# Side-chain changes in a minibinder against a Burkholderiales Mrr domain protein

The target was a restriction endonuclease type IV Mrr domain-containing protein from Burkholderiales.

Target sequence: MNPSTCDHVDHPGISFEKVVAAIQAQFDPAASVTHNEVLVDRLGHSRQFDVVVRGVFAGQKMLGVIECKDLNKKVGTPEVDGFITKASDVNANFKILVSRKGFSKPALSKCSHYGIQPLSLVDDDPANKNSFVGTRWEADITRWGRIAVTLHFANQPTDTVHFSADELTVRGKKVLDWFTNYLLDKEAEITELGWVVNIIVQFEELQTVSVRPGEEYLCTAISFSAERICDKLERLVGISGTGFFDWNSKMATFPPGTEIRTDAVPMDFSQWKPRSDRRGGQSGFLEIRLEACSVQFERMPDAIELDRL

Starting binder sequence: MRRLPPREITLRERLVVRSPGGYLPTSIVLSITLFFSPSTSEEEVRRAVRRAMEELRRAVRELRRRFR

Modelled complex:
């Protein structure tokens, strides 16, 4: 038995290579793209390739060969070595190795050394989807954290008085509602973080403060403090679409007319990561190569203005 | 030869909401940053920016709905 086609052990590999062939055909409609094609090498032996591409560039006939590795693991150097030998024997002008699960670092180095383009499908791997960053969402969530409310009693109670700030009333009106409006009015003026609000409301006449029904105290003043905090979060959003990701260049490439999508980003901030050590880089960023595709928009948005409440 | 840096465009919205069950206002600055190859055409950039603006507006509507 001639082992020239070691990659066709299982039936699912046929489905994978058909997808690859279909994508490749969309990149250059003038090229001939076939799958499961047998080529005769320079020794007269038959060699089967998962995808064969034939075209013309600058008047010259071009032959490309593509091997697809539908493995449940990263492609390693043995798989690359096997492809190098097979591709060189048929004098291919370009060589592409497509992996469902990606490539080991040694395998990527070998691909680069021998002029093999190491690809994966953009849509094929949920882990790759998390590894492909098309956009970065950031949220700076600035809020009032802790509130301290202090009652200034006309006569010091003999026991410690326990209360929740949201239960305090004066003349039947909630004290916290007043303080909330105070903070809202001051928010535009406060740019620093920490305990940046400290005020005392001095009564001209003693006021009865209710801490709960049936429990009241005569007070000279109420003091308020509030802590300003900011949570800085990020969510990295991958892209999806019918195209290839190149593991060496860290670029996704799509045929013309391809719909490129980003995942919907739920505004559930518990799923977002703190933004304390943000990195640009190949593992966290994917350059979107838009010159090879189009993006459809359903509607041109209106100008966005800051909405104030 | 030389590698040009990627182009970045950031879209930003600010909104003020009340947290669910909370009495105090919350200010949110929500940003989306797009990254482009230096060779990306101006038309392709404009299309991507329009999509990102729609996504940002959708996110703002969702936040307002959640925190009414």
């Amino acid at each position: 038995m001639n082992p020239s086609t070691c990659d066709h052990v299982d039936h699912p590999g046929i489905s994978f290579e058909k997808v690859v062939a279909a994508i490749q055909a969309q990149f250059d409609p003038a090229a001939s793209v076939t799958h499961n094609e047998v080529l005769v090498d320079r020794l007269g032996h038959s060699r089967q390739f998962d995808v064969v591409v034939r075209g013309v560039f600058a008047g010259q006939k071009m032959l490309g060969v593509i091997e697809c590795k539908d493995l449940n693991k990263k492609v390693g150097t043995p798989e690359v070595d096997g492809f190098i030998t097979k591709a060189s024997d048929v004098n291919a002008n370009f060589k592409i190795l497509v992996s469902r699960k990606g490539f080991s670092k040694p395998a990527l180095s070998k691909c680069s050394h021998y002029g093999i383009q190491p690809l994966s499908l953009v849509d094929d791997d949920p882990a790759n989807k998390n590894s492909f960053v098309g956009t970065r969402w950031e949220a700076d969530i600035t809020r009032w954290g802790r509130i301290a409310v202090t009652l200034h009693f006309a006569n010091q109670p003999t026991d410690t008085v326990h209360f929740s700030a949201d239960e305090l009333t004066v003349r039947g009106k909630k004290v916290l509602d007043w303080f909330t409006n105070y903070l809202l009015d001051k928010e535009a003026e406060i740019t620093e973080l920490g305990w940046v609000v400290n005020i005392i409301v001095q009564f001209e006449e003693l006021q009865t403060v209710s801490v709960r029904p049936g429990e009241e105290y005569l007070c000279t003043a109420i003091s308020f403090s509030a802590e300003r905090i900011c949570d800085k979060l990020e969510r990295l959003v991958g892209i999806s679409g019918t195209g290839f990701f190149d593991w060496n260049s860290k670029m996704a490439t799509f045929p013309p007319g391809t719909e490129i999508r980003t995942d919907a980003v739920p505004m559930d901030f518990s799923q977002w990561k703190p933004r304390s050590d943000r990195r640009g880089g190949q593992s966290g960023f994917l350059e979107i190569r838009l010159e090879a595709c189009s993006v459809q928009f359903e509607r041109m948005p209106d100008a966005i203005e800051l909405d104030r409440l | 030869m030389r590698r040009l840096p990627p182009r970045e465009i950031t879209l930003r919205e600010r909104l003020v909401v009340r947290s669910p069950g909370g009495y105090l206002p919350t200010s949110i600055v929500l940003s989306i940053t797009l990254f482009f190859s230096p060779s990306t055409s101006e038309e392709e950039v404009r299309r991507a920016v329009r999509r990102a603006m729609e996504e940002l507006r959708r996110a703002v509507r969702e936040l307002r709905r959640r925190f009414r």

All structures and all effects on binding described here were computed rather than measured.

## 1. S31R, I32N and E54R

Carrying S31R, I32N and E54R, the binder was predicted to bind about as well as the starting sequence, which remained the template (the best design so far). On the binder's second strand, Arg31 formed salt bridges with target Glu138 and Asp140, and Asn32 hydrogen-bonded to target Thr135 and Arg136. These gains may have been offset by repulsion from target Arg275 and lost contacts at binder Thr33 and Leu34. Arg54, on the binder's helix, made no lasting contact.

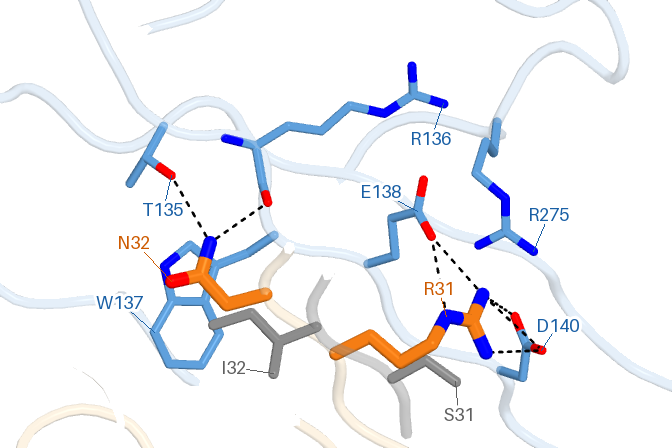
S31R and I32N, with old side chains in gray, new ones in orange and target residues, including Thr135, Glu138 and Asp140, in blue. In every panel, a dashed line is a polar contact in that particular model; the text goes by what most predictions agree on, which may be fewer bonds.

## 2. R18E, R51Q and A59T

R18E, R51Q and A59T amounted to a predicted downgrade. On the binder's helix, Thr59 kept alanine's contacts with target Trp137 and Met267 and added Val265, but binder Leu30 and Leu34 lost packing. The branched threonine may have fitted poorly, although the peripheral changes at 18 and 51 could also have contributed.

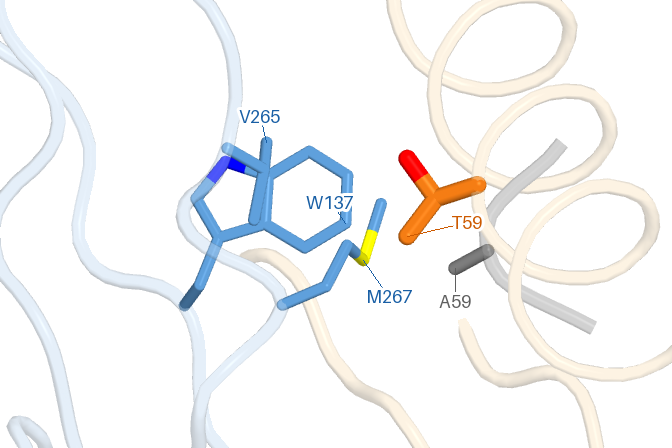
A59T with target Trp137, Val265 and Met267.

## 3. P25V, R50Y and R64K

According to the prediction, the design with P25V, R50Y and R64K bound far worse than the template. Binder Pro25 had rested against target Leu184, whereas valine only grazed target Thr142 and Arg143. Neither helix position engaged the target, so losing the rigid, nonpolar proline ring was the likeliest cause.

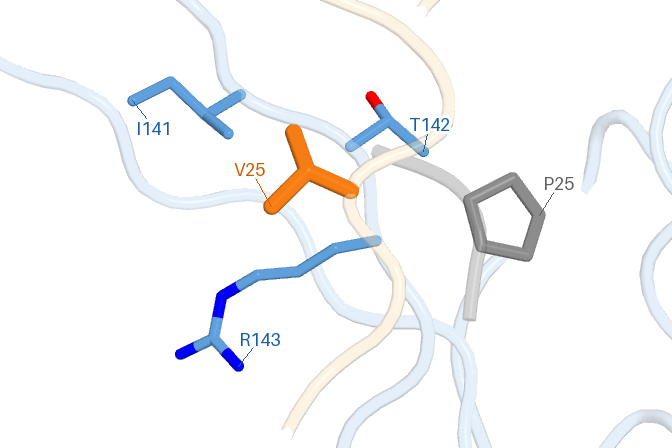
P25V with target Ile141, Thr142 and Arg143, the old binder superimposed on the new pose.

## 4. S27A, F35V and R57W

The modeled complex suggested that S27A, F35V and R57W left binding essentially unchanged. Binder Ala27 kept the backbone hydrogen bond to target Thr142, implying that the serine hydroxyl was dispensable. Val35 gave up only glancing contacts, and Trp57 did not engage the target.

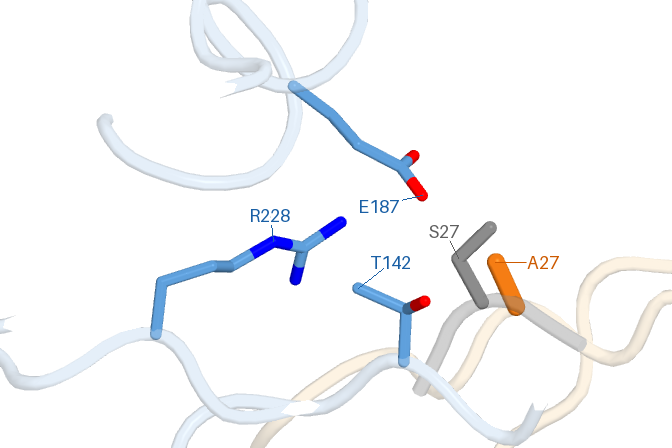
S27A with target Thr142, Glu187 and Arg228.

## 5. E55V, R57P and L63A

E55V, R57P and L63A merited attention because they greatly impaired predicted binding. No reliable pose emerged. In the template, Glu55 had lain against target Trp137, and Leu63 against target Met267 and Phe269. Alanine may have removed that hydrophobic support at 63, while proline may have disrupted the binder's helix.

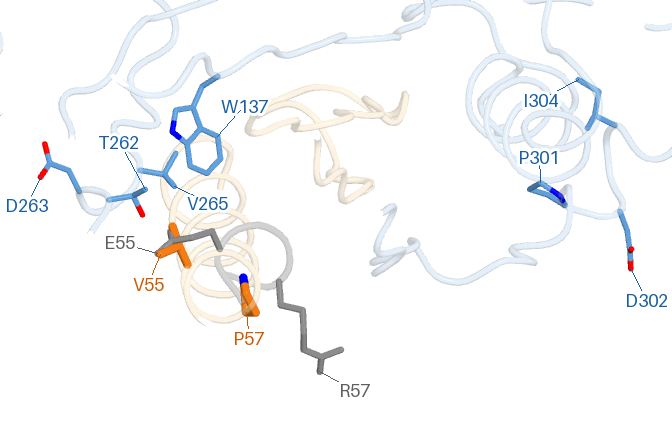
E55V and R57P with target residues including Trp137, Thr262 and Val265.

## 6. L24Y, V29L and I32Y

With L24Y, V29L and I32Y, the binder was severely impaired in predicted binding. Tyr24 still met target Trp144, Ile147, Thr180 and Leu183, Tyr32 still met target Thr135 and Trp137, and Leu29 kept its backbone bond. However, binder Thr33 and Leu34 lost their contacts, suggesting that the added bulk pried the strand's end away.

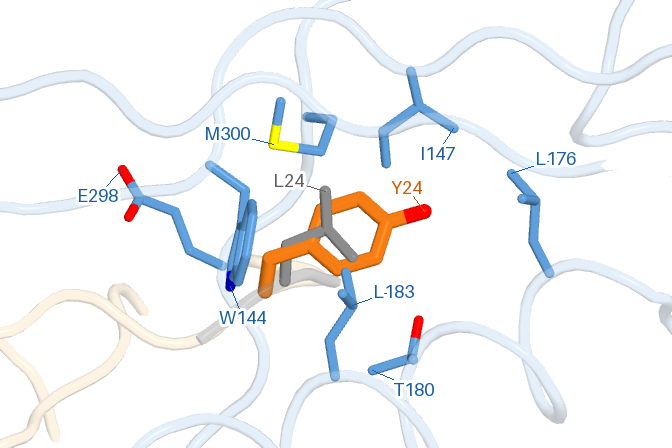
L24Y with target residues including Trp144, Ile147, Thr180 and Leu183.

## 7. R14F, F36R and L63N

R14F, F36R and L63N represented a large predicted downgrade, and the binder could not be placed with confidence. Of the replaced residues, only Leu63 had steadily contacted the target, and polar asparagine probably suited target Met267 and Phe269 poorly. The two strand changes might also have disturbed the binder's fold.

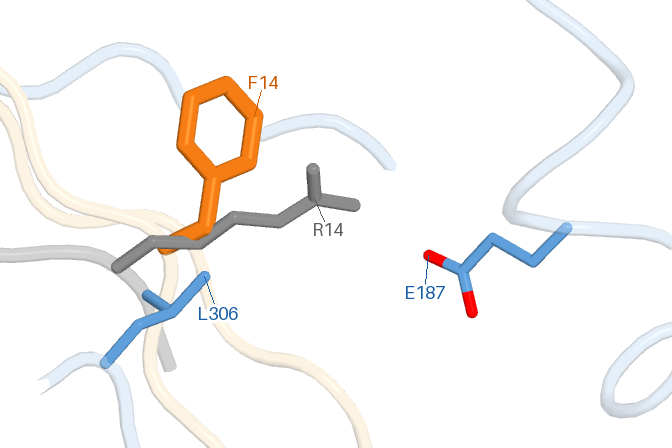
R14F with target Glu187 and Leu306, the variant superimposed on the template's pose.

## 8. R51L, E55L and E62I

The design with R51L, E55L and E62I was predicted to bind much like the template. Leu55 and Ile62 lay against target Trp137 and Met267, respectively, as the glutamates had, and Leu51 only brushed target Met300. A more hydrophobic helix surface thus brought no evident benefit.

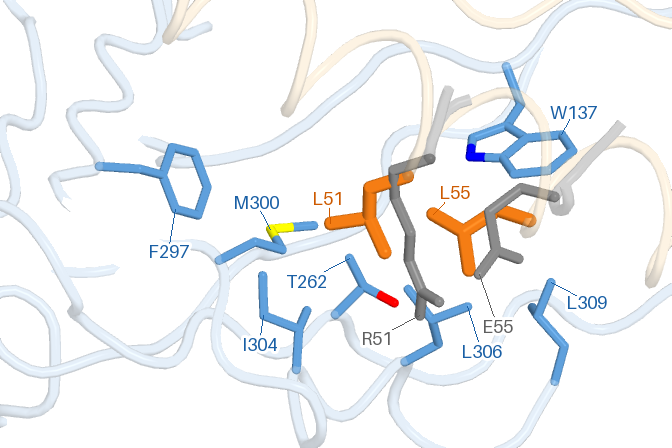
R51L and E55L with target residues including Trp137 and Met300.

## 9. T26V, E55A and F67Y

Modeling suggested that T26V, E55A and F67Y tightened binding, and this design became the template. On the second strand, Val26 kept the contact with target Arg143 and added Phe285, a plausible gain from exchanging a hydroxyl for a methyl group. Ala55 still met target Trp137, and Tyr67 lightly touched target Met267. Binder Phe35 also gained a backbone bond to target Gly134, and binder Ala48 reached target Ile260. No single change could be credited.

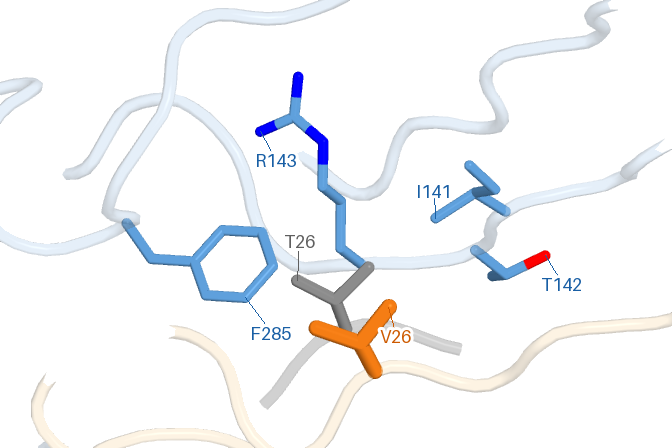
T26V with target Ile141, Thr142, Arg143 and Phe285.

## 10. Y23N, V26I and E54R

Y23N, V26I and E54R were of interest because they scarcely moved predicted binding. Ile26 retained target Arg143 but not Phe285, and binder Phe35 lost its backbone bond, suggesting that neither lost contact was essential. Binder positions 23 and 54 remained peripheral.

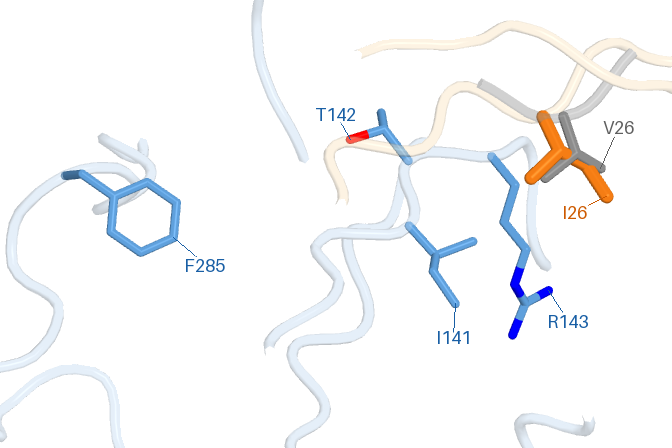
V26I with target Ile141, Thr142, Arg143 and Phe285.

## 11. S31A, F35L and L63Y

Carrying S31A, F35L and L63Y, the binder was predicted to be weaker than the template. Ala31 preserved its backbone bond, but Leu35 lost phenylalanine's contacts with target Gly134 and Arg136. Tyr63 still met target Met267 and Phe269, although its larger ring may have displaced the helix, since binder Ala59 moved from target Met267 to Val265.

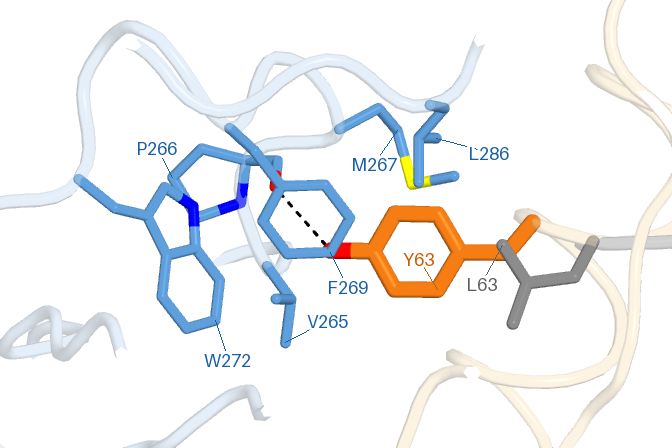
L63Y with target residues including Val265, Met267 and Phe269.

## 12. V26D, V29H and I32M

V26D, V29H and I32M constituted a large downgrade in computed binding. Asp26 stayed against target Arg143 without forming a salt bridge and lost target Phe285, while binder Leu24 lost target Thr180. Yet His29 reached target Cys293, and Met32 gained a backbone bond to target Leu290, so contacts alone did not explain the decline. Partly burying the aspartate's charge may have been costly.

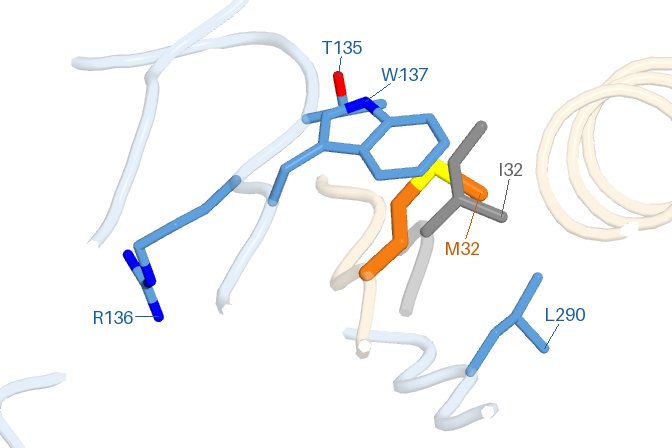
I32M with target Thr135, Arg136, Trp137 and Leu290.

## 13. P25E, S27N and F35D

According to the prediction, the design with P25E, S27N and F35D bound far worse, and its pose was uncertain. In the template, Pro25 had packed against target Leu184 and Glu187, and Phe35 against target Arg136. The acidic replacements removed nonpolar surface, and target Glu187 may have repelled binder Glu25.

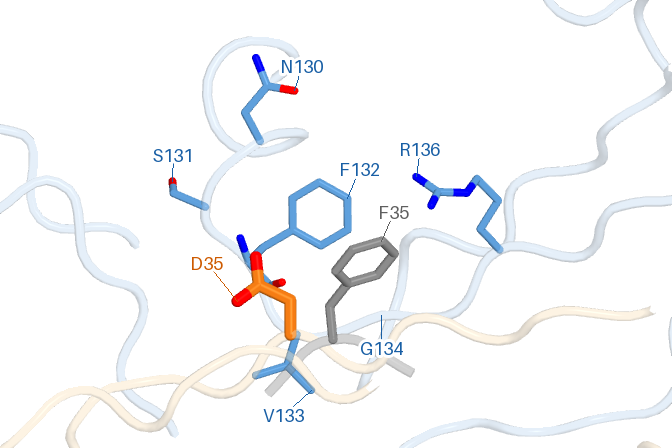
F35D with target residues including Gly134 and Arg136, the variant superimposed on the template's pose.

## 14. L24I, A48V and R66L

The modeled complex suggested that L24I, A48V and R66L loosened binding, with the binder adopting a different pose. Leu24 had contacted target Trp144, Thr180 and Leu183, but isoleucine, which branches nearer the backbone, kept only Trp144. On the binder's helix, Val48 lost target Ile260, and Leu66 could not reproduce arginine's hydrogen bond to the backbone of target Met267. Any of these losses could have mattered.

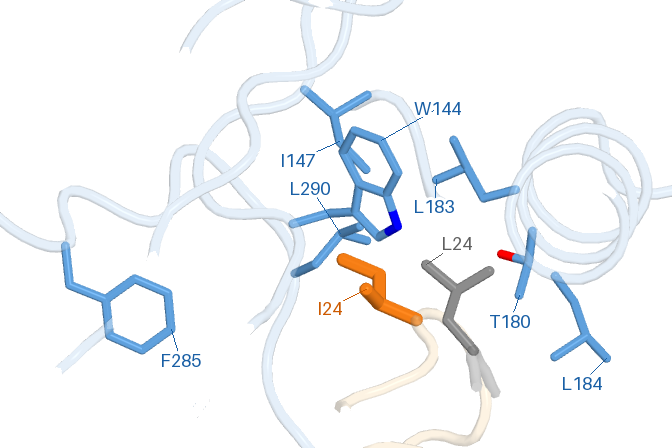
L24I with target residues including Trp144, Thr180 and Leu183.

## 15. I9V, G22L and S27P

I9V, G22L and S27P merited attention because they improved predicted binding, and this design became the template. In a binder loop, Leu22 made a hydrophobic contact with target Ile288 that glycine had not offered. Pro27 kept the backbone bond to target Thr142, presumably through its carbonyl, and now also packed against that residue. Val9 made no lasting contact, so the other two changes were the likelier contributors.

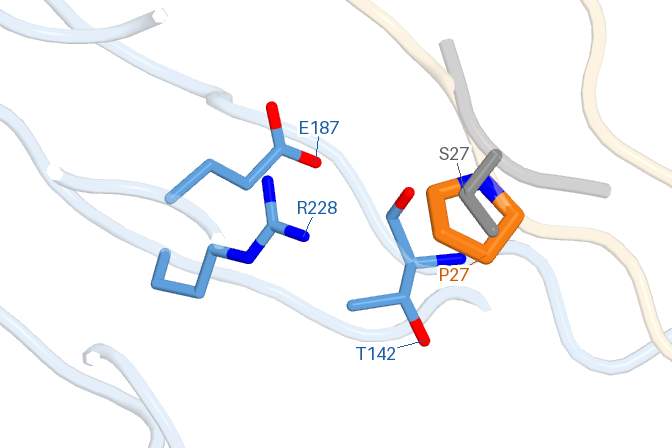
S27P with target Thr142, Glu187 and Arg228.

## 16. L24I, L63Q and R66K

With L24I, L63Q and R66K, the binder was greatly impaired in predicted binding and had no dependable pose. In the template, Leu24 had nestled among target Trp144, Thr180, Leu183, Leu184 and Ile288, and Leu63 against target Met267 and Phe269. Altering both leucines probably mattered more than replacing Arg66, which by then only grazed the target.

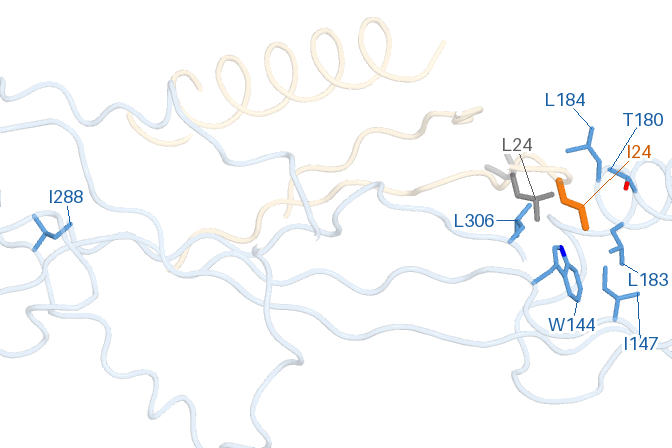
L24I with target residues including Trp144, Leu183, Leu184 and Ile288.

## 17. S31R, I32N and S39D

S31R, I32N and S39D were together neutral for predicted binding, and the template was retained. As in the first design, Arg31 formed salt bridges with target Glu138 and Asp140 near the like-charged Arg275, and Asn32 added hydrogen bonds. Binder Leu30 lost its packing against target Trp137 and Trp272, possibly canceling these gains. Asp39, in a binder loop, stayed outside the interface.

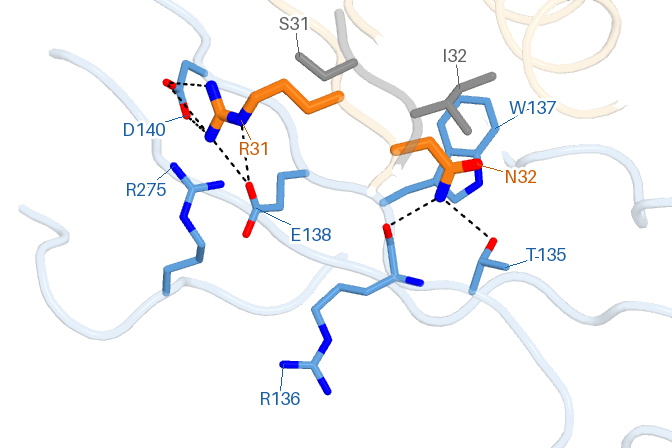
S31R and I32N with target residues including Glu138, Asp140 and Arg275.

## Preferences of the target

Design 15 was the best overall, carrying I9V, G22L, T26V, S27P, E55A and F67Y. Its interface was confidently modeled, and its predicted binding exceeded that of the starting binder.

Final sequence: MRRLPPREVTLRERLVVRSPGLYLPVPIVLSITLFFSPSTSEEEVRRAVRRAMEALRRAVRELRRRYR

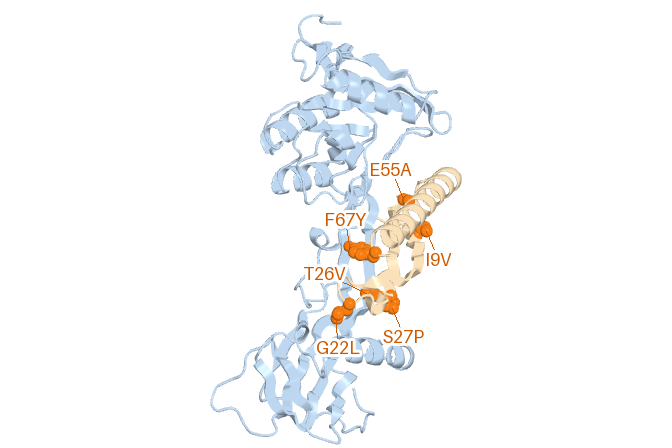
The final complex, with the target in pale blue, the binder in pale orange and side chains that differ from the start as orange spheres.

The predictions favored a binder strand whose backbone at 27, 29, 31 and 33 paired with target Thr142, Asp140, Glu138 and Arg136, with nonpolar side chains at 28, 30, 32 and 34 packing alongside. They also favored binder Leu24 and Pro25 against the target helix bearing Leu183 and Leu184, and binder Leu63 against target Met267 and Phe269. Every design that replaced one of these three fared worse, although always with other changes present. Gains accompanied nonpolar residues at binder positions 22, 26 and 27, while alanine sufficed at 55 and 59 against target Trp137.

The predictions disfavored designs with small, polar or aromatic residues at binder position 63, acids at 25 or 26, larger side chains at 29 and 32 together, or proline within the helix. Salt bridges from position 31 and extra hydrophobic bulk at 51, 55 and 62 brought no net predicted benefit in the combinations tried.